# Mutational analysis of a minibinder against feruloyl-CoA synthase

The target is feruloyl-CoA synthase from Pseudomonas, an enzyme that joins ferulic acid to coenzyme A. The sequence used may represent one domain of it. The site spans helices, strands and loops, and combines a nonpolar patch with exposed backbone groups and several arginines.

Target sequence: MSSDIRSSTLHSEDSSPRYRQVSIGHPPIEVREEQGILHMRALEPLAQLSDRLLDRLVYWASIRPQQTFIAARDSRGGWRKVSYADMLTDVRAIAQSLLAYGLSAERPLALLSGNDIEHLQLALGAMYAGIPYCPVSPAYSVMSQDFAKLRHVCEVLQPGLVFVSEAAPFQRAIDAVIPADTPIITVRGQLAGRRPLSFASLFDQPVRSAWRP

Starting minibinder, 93 residues: SSNEEYKGMFKELIEQGKKGELDKKDFKALFSYIATQADIANGGNIDPEMRKLIEEAFKELMEKYAGVKVDEEEIKKMSLADMLDKADEAFSS

Folding the sequences together gives this model.
Amino acid sequence: MSSDIRSSTLHSEDSSPRYRQVSIGHPPIEVREEQGILHMRALEPLAQLSDRLLDRLVYWASIRPQQTFIAARDSRGGWRKVSYADMLTDVRAIAQSLLAYGLSAERPLALLSGNDIEHLQLALGAMYAGIPYCPVSPAYSVMSQDFAKLRHVCEVLQPGLVFVSEAAPFQRAIDAVIPADTPIITVRGQLAGRRPLSFASLFDQPVRSAWRP
Amino acid sequence: SSNEEYKGMFKELIEQGKKGELDKKDFKALFSYIATQADIANGGNIDPEMRKLIEEAFKELMEKYAGVKVDEEEIKKMSLADMLDKADEAFSS
């Protein structure tokens, strides 16, 4: 079996065509009116790859649980590795937590920050749960002064949950665009005037044995 | 590609810094985020154009916002981790 996946370059813009997703960023991206489907040329092939990636994760977690599923560079020049078993466990826990937050096609997950392991975990968790999610170019949050593109995306999506990997670089965008009652998850940092949920809190609920998407 | 997006982000950060549109906390946070994301996306193999932009933004961060003079030849030898550590040190005092 040659389905070992070693990737440090998985894009968060991967999405399934059966999910409501929007990809907005560079190269030029057009948001389609069809239920917020992402920048489709790049994302639909990557979305199908993400479906295969989830299938491969489930399969190989039972066969080679300790083998590295993904290795990614961390912020200090080291490497962070996640095994097949650990990734599947995390993905299933995240999937269950996303459902407990009441996420749905009407209130999808929005991912405002760029690619990292937590972003991939959330994307795979949403995919596992059948929850629509939208990866958004980080430039819309970190390089804008009026945040017009981010505001448009959020008006279309009406997200029920927003993710940023770091609080501080996203503070201005969140203040300008994200309604005060919309929950925000961050991995690191604090938001002034707001109380984000910790990414770690997504693992507080045990995965129910009968639960599956 | 994502590399052209990161280069654009650095150019915009540098421009906003020159215009005084960012306070020091925001400039540091944006620099740290963008540089880290570019490094992660490239597996540590930053092309020369992007490296030059990182160095320019770092010099602006240290000299304009932290008030710390930095030598351009020393900057060329610094890893991203070195830059982030030096910025953290300068902003923690």
């Amino acid at each position: 079996m040659s389905s070992d996946i070693r990737s440090s370059t998985l894009h968060s813009e991967d999405s399934s065509p059966r999910y409501r997703q929007v990809s907005i960023g560079h190269p030029p991206i057009e948001v389609r009116e069809e239920q917020g489907i992402l920048h489709m040329r790049a994302l639909e092939p990557l979305a199908q790859l993400s479906d295969r990636l989830l299938d491969r994760l489930v399969y190989w977690a039972s066969i080679r649980p300790q083998q590295t599923f993904i290795a990614a560079r961390d912020s200090r020049g080291g490497w962070r590795k996640v095994s097949y078993a650990d990734m599947l466990t995390d993905v299933r826990a995240i999937a269950q937590s996303l459902l407990a937050y009441g996420l749905s096609a009407e209130r999808p997950l929005a991912l405002l920050s760029g690619n990292d392991i937590e972003h991939l975990q959330l994307a795979l968790g949403a995919m596992y749960a059948g929850i629509p999610y939208c990866p958004v170019s980080p430039a819309y949050s970190v390089m804008s002064q009026d945040f017009a593109k981010l505001r448009h995306v959020c008006e279309v999506l009406q997200p029920g949950l927003v993710f940023v990997s770091e609080a501080a670089p996203f503070q201005r965008a969140i203040d300008a665009v994200i309604p005060a009652d919309t929950p925000i998850i961050t991995v690191r940092g604090q938001l002034a005037g707001r109380r984000p949920l910790s990414f770690a809190s997504l693992f507080d609920q045990p995965v129910r044995s009968a639960w599956r998407p | 590609s994502s590399n052209e997006e990161y280069k654009g982000m650095f150019k915009e950060l540098i421009e906003q810094g020159k215009k005084g549109e960012l306070d020091k906390k925001d400039f540091k946070a944006l620099f740290s985020y963008i540089a880290t994301q570019a490094d992660i996306a490239n597996g540590g193999n930053i092309d020369p154009e992007m490296r030059k932009l990182i160095e320019e933004a770092f010099k602006e961060l240290m000299e304009k916002y932290a008030g710390v003079k930095v030598d351009e030849e020393e900057i060329k030898k610094m890893s991203l981790a070195d830059m982030l550590d030096k910025a953290d040190e300068a902003f923690s005092s």

At the start, helices 1 and 2 of the binder cover target P138, A139, V142, M143, P169 and F170, while helix 5 lies against target R76. All structures here are predicted, and the binding outcomes are computed from their interfaces rather than measured. Mutations always refer to the binder, and each trial is compared with the parent sequence, the best design up to that point.

(1) Predicted affinity following L30K/D39N/D82E turns out higher. Binder L30 rests on target V142 and P169; K30 keeps the V142 contact and hydrogen-bonds to that residue's backbone, despite lying near the like charge of target R172. Lysine may suit this spot because it pairs a nonpolar stem with a polar tip. D39N exchanges a salt bridge with target R73 for a hydrogen bond to the backbone of target D74, and binder position 82 has no stable contact in either form. No single mutation can be credited, and all three enter the parent sequence.

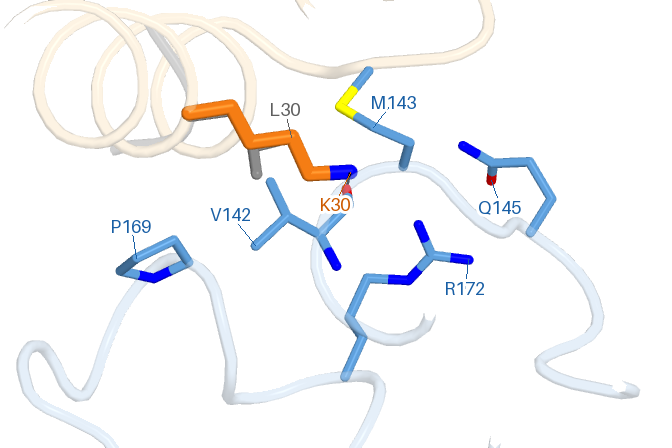
L30K beside target V142, P169 and R172, with the old side chain in gray, the new one in orange and target residues in blue. Each close-up shows one of several predicted models, with close polar atoms joined by dashes; only those that persist from model to model count as bonds in the text.

(2) Carrying E5T/E21F/L84Y, the binder is greatly impaired in predicted binding. In the parent sequence, E5 hydrogen-bonds to target S137, while E21 and L84 only graze target Q145 and S75, respectively. The variant cannot be placed reliably on the target, so its contacts offer no explanation.

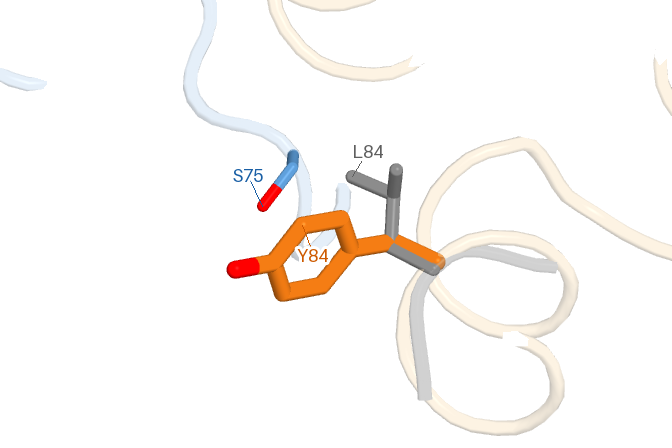
L84Y near target S75, superimposed on the parent pose.

(3) With E5R/D26W, modelled binding gets much worse. The mutations reverse a charge beside target S137 and put a bulky ring in place of an acid at the fringe of target R172. Removing two acids may be unfavorable at an arginine-bearing site, but no dependable pose is available to check this.

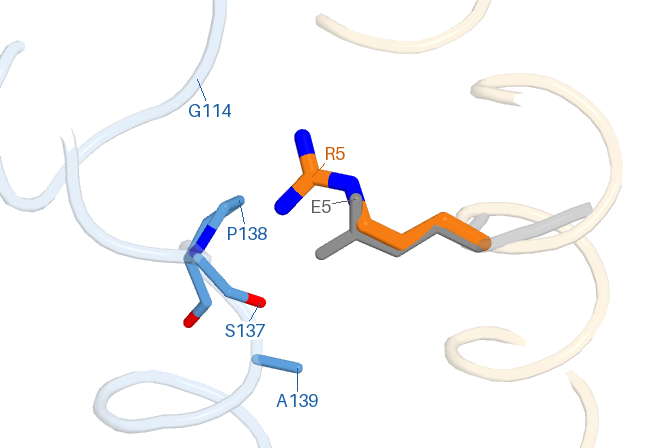
E5R near target S137, P138 and A139, superimposed on the parent pose.

(4) For E12H/G44A, the computed verdict is a large loss. Like E12, binder H12 lies against target M143, and it adds a hydrogen bond to that backbone. G44A removes a marginal contact with target R73. The binder shifts, and its Q16 loses a hydrogen bond to target Q145. Replacing a flexible loop glycine could contribute, although the two mutations are not separated.

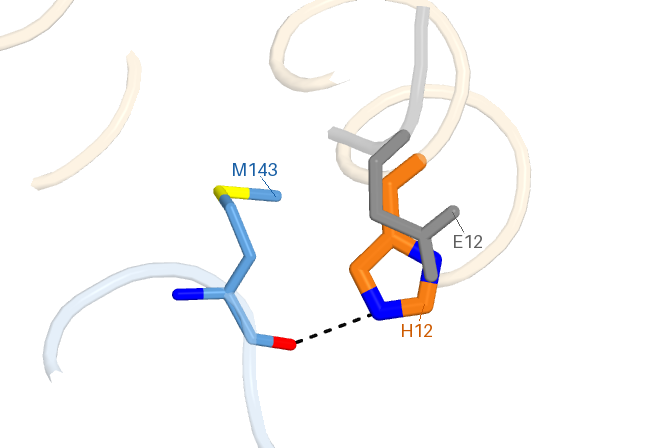
E12H beside target M143.

(5) Expected affinity following E21D/Y33D, with the parent sequence as reference, decreases sharply. Binder E21 is peripheral, but Y33 nestles among target P138, V142, P169 and F170 and hydrogen-bonds to the backbone of target G114. A short, charged aspartate probably cannot fill this largely nonpolar pocket, though the variant's placement is uncertain.

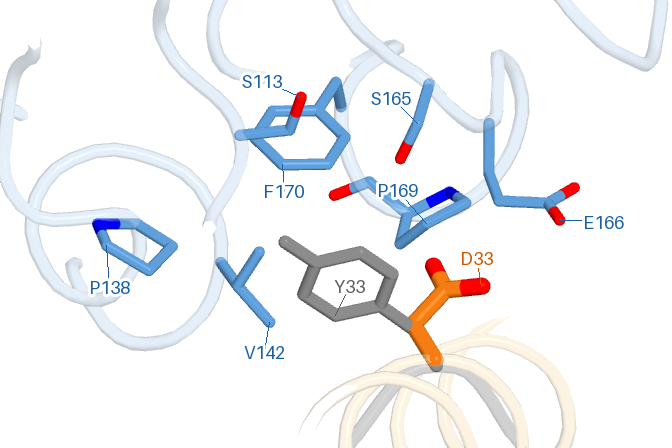
Y33D among target P138, V142, P169 and F170, superimposed on the parent pose.

(6) Predicted affinity following Y33R/G43W/L80V turns out far lower. In the parent sequence, G43 brushes target R73 and W79, and L80 brushes target S75. Again no credible pose emerges. Arginine has the length that aspartate lacks, so the two trials together suggest that the pocket around binder Y33 prefers an uncharged ring, although neither tests this alone.

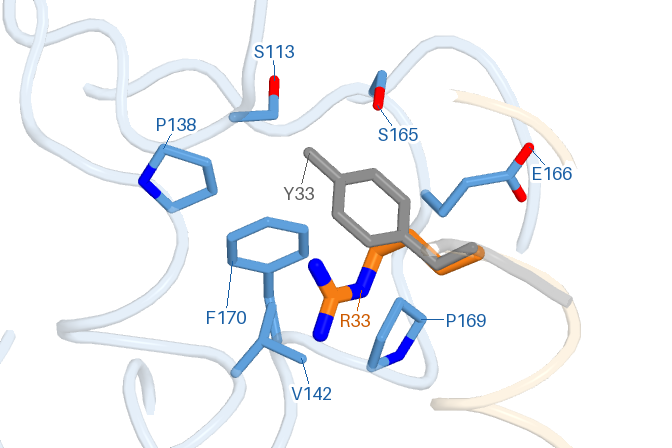
Y33R among target V142, E166, P169 and F170, superimposed on the parent pose.

(7) Carrying E5M/D26E, the binder is improved in modelled binding. E5M gives up the hydrogen bond to target S137 and lays a flexible nonpolar chain against target P27 and P138. D26E lengthens the acid by one methylene, turning a glancing contact with target R172 into a salt bridge. Either change could account for the gain, and both join the parent sequence.

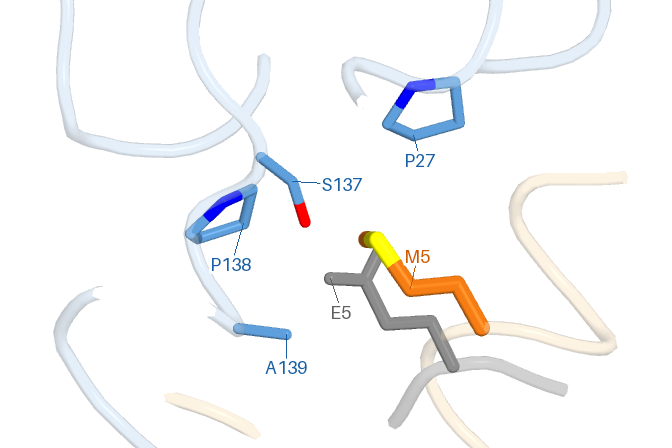
E5M beside target P27, S137 and P138.

(8) With S1V/Q37S, predicted binding gets much worse. Binder Q37 sits against target G114 and hydrogen-bonds to the backbone of target N115, whereas binder S1 only skims target A42 and L43. Neither replacement holds a stable contact. The likelier cause is that serine at position 37 is too short to reach the target loop.

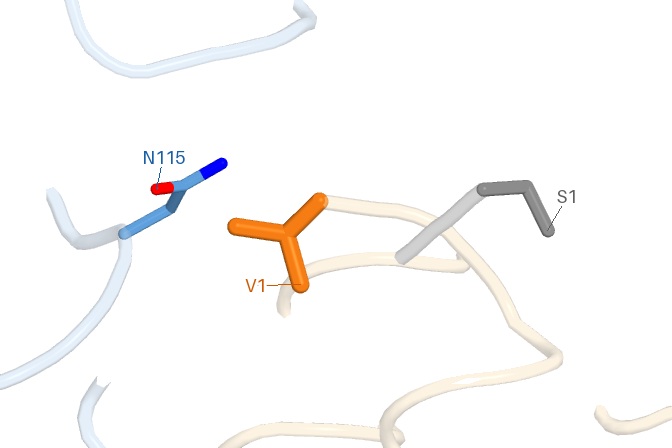
S1V near target N115, with the parent binder superimposed on the variant pose.

(9) For N39Y/D85E, the computed verdict is a large loss. The hydrogen bond from binder N39 to the target D74 backbone and the salt bridge from binder D85 to target R76 both disappear. Neither new side chain engages steadily, and the binder moves. Keeping the charge at position 85 is thus not enough to keep the bridge in this variant.

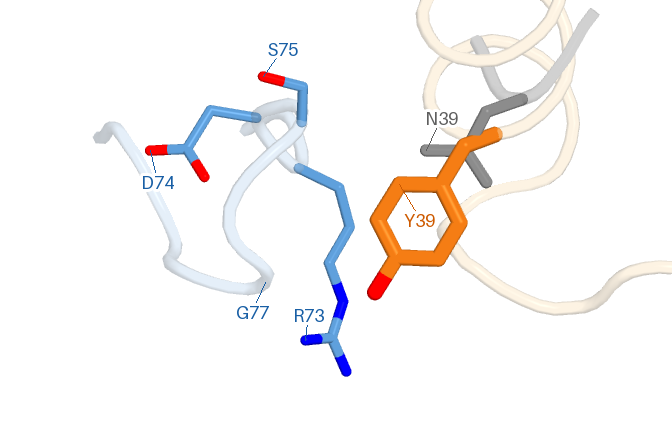
N39Y beside target R73, D74 and S75.

(10) Expected affinity following E12W/A41W/A81Y decreases markedly. All three rings find partners: binder W12 meets target V142 and M143, binder W41 reaches target R6, S7 and H26, and binder Y81 meets target S75 and R76. However, the pose shifts, and the hydrogen bonds from binder A81 and Q16 to the backbones of target S75 and M143 are lost. The added bulk may displace the binder from a better fit.

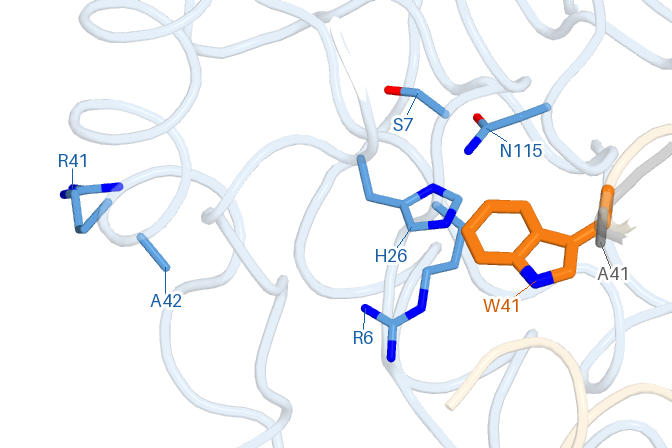
A41W with target R6, S7, H26, R41 and A42.

(11) Predicted affinity following L13Y/I40V turns out lower. Binder position 13 stays at the edge of target M143. Binder I40 rests on target M40, whereas the smaller valine makes only faint contact with target R73 and N115. The lost nonpolar packing may explain the decline, along with loss of the bond between binder Q16 and target Q145.

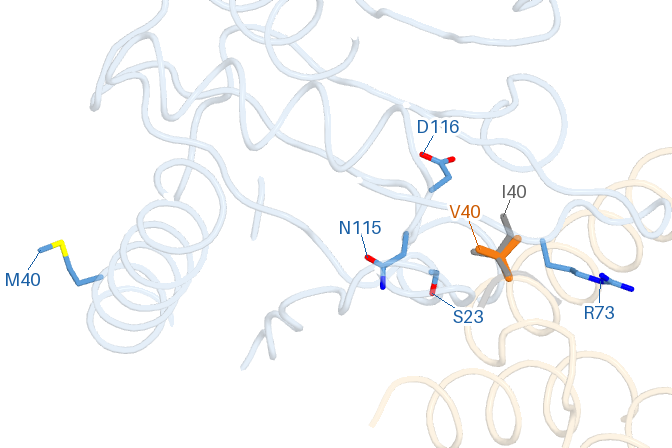
I40V near target M40, R73 and N115.

(12) Carrying Q37E/I40L/D85H, the binder is strongly impaired in modelled binding. Binder E37 keeps the hydrogen bond to the target N115 backbone but brings a negative charge close to target D116. Binder L40 leaves target M40 for A72, N115 and D116, and D85H removes the salt bridge to target R76. Repulsion and lost contacts plausibly act together.

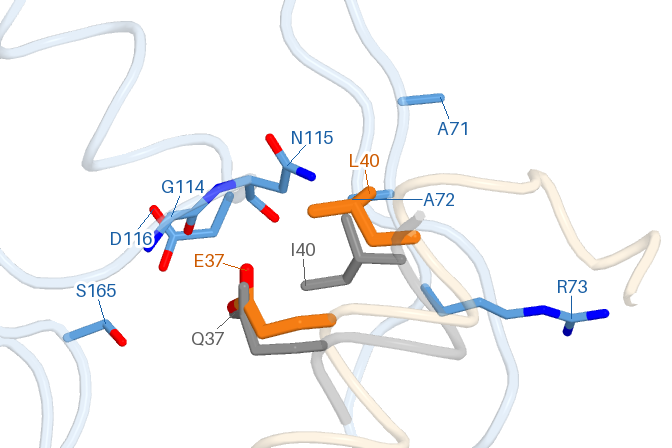
I40L and Q37E near target A72, N115 and D116.

(13) With Y6H/E26K, predicted binding gets much worse. Binder Y6 makes only light contact with target G114, N115 and P138, while binder E26 pairs with target R172. Lysine would turn that attraction into repulsion, a reasonable explanation that remains unconfirmed because the variant has no reliable pose.

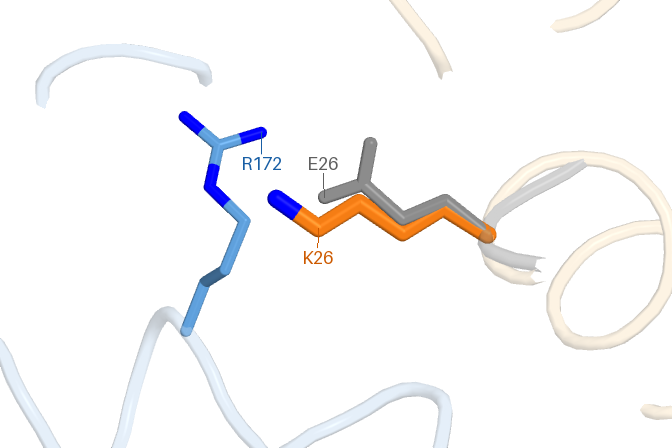
E26K beside target R172, superimposed on the parent pose.

(14) For G43H/A81R, the computed verdict is a loss. Binder H43 settles against target H39 and W79, where glycine offered little. Binder R81 still touches target R76 but lacks alanine's backbone hydrogen bond to target S75, and binder N39 releases target D74. The new contacts, including a salt bridge from binder D88 to target R76, apparently do not compensate.

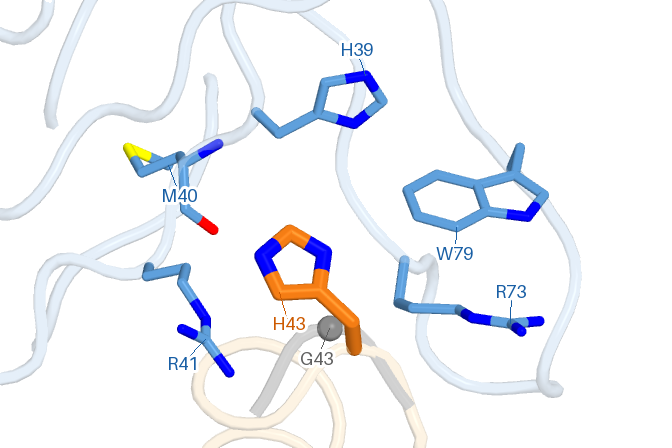
G43H near target H39, R73 and W79.

(15) Expected affinity following S1I/A41Y/L84V decreases steeply. Binder I1 gains contact with target P138, while A41Y gives up slight contacts with target R41 and A42, and L84V one with target S75. These small changes do not explain the size of the loss.

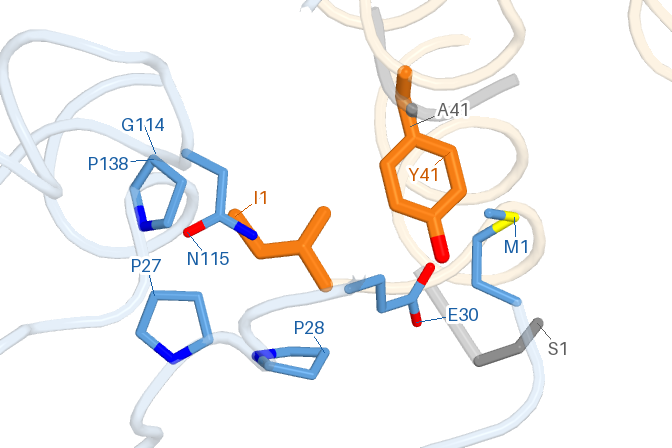
S1I and A41Y with target P27, N115 and P138, with the parent binder superimposed on the variant pose.

(16) Predicted affinity following E26V/Y33F/A41S turns out far lower. Binder F33 stays in the nonpolar pocket but, lacking the hydroxyl, makes no hydrogen bond to target G114. E26V removes the salt bridge to target R172. In the shifted pose, binder S41 forms hydrogen bonds with target R20 and N115, which seem insufficient to replace the two lost interactions.

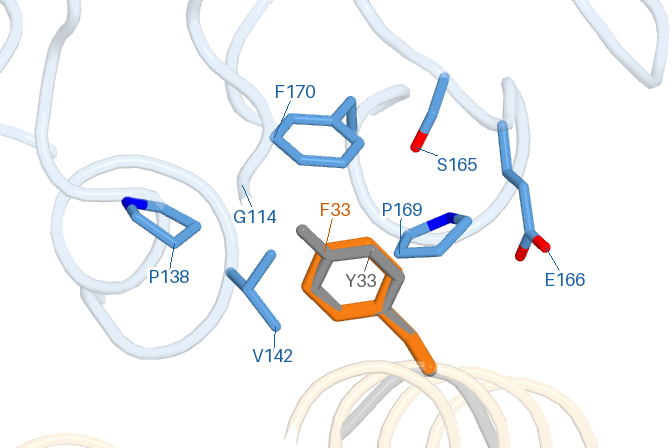
Y33F among target G114, V142, P169 and F170, with the parent binder superimposed on the variant pose.

The best design overall is that of trial 7, which carries E5M/D26E/L30K/D39N/D82E. It is predicted to bind far better than the starting design, and its interface is modelled with confidence.

Final sequence: SSNEMYKGMFKELIEQGKKGELDKKEFKAKFSYIATQANIANGGNIDPEMRKLIEEAFKELMEKYAGVKVDEEEIKKMSLAEMLDKADEAFSS

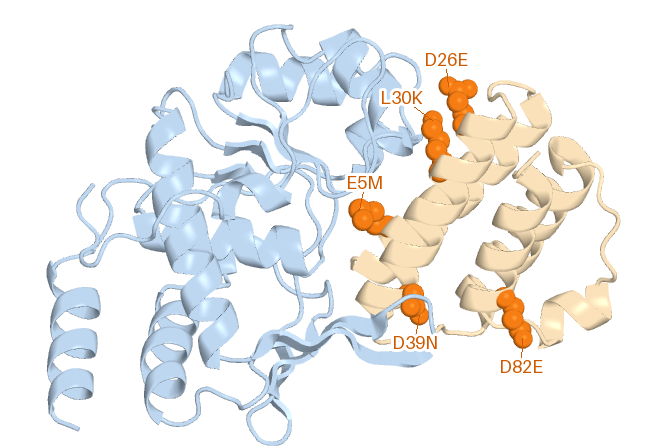
The final complex, with the target in pale blue, the binder in pale orange and side chains that differ from the start as orange spheres.

The predictions favor a nonpolar center surrounded by well-placed polar contacts, although every trial combines mutations and individual preferences are therefore inferred. Binder Y33 supplies a ring for target V142, P169 and F170 and a hydroxyl for target G114. Methionines at binder positions 5 and 9 cover target P27, P138, A139 and M143, while binder A29, I34 and I40 meet target P169, V142 and M40, respectively. Around them, binder Q16, K30, Q37, N39 and the backbone of A81 hydrogen-bond to the target backbone, and the binder acids E26 and D85 pair with target R172 and R76.

The predictions disfavor variants that put a charge at binder position 33, remove the acid at 26, shorten or acidify Q37, or replace I40 or D85. They also disfavor those that add bulk at binder positions 41, 43 and 81, even when the larger side chains find new contacts.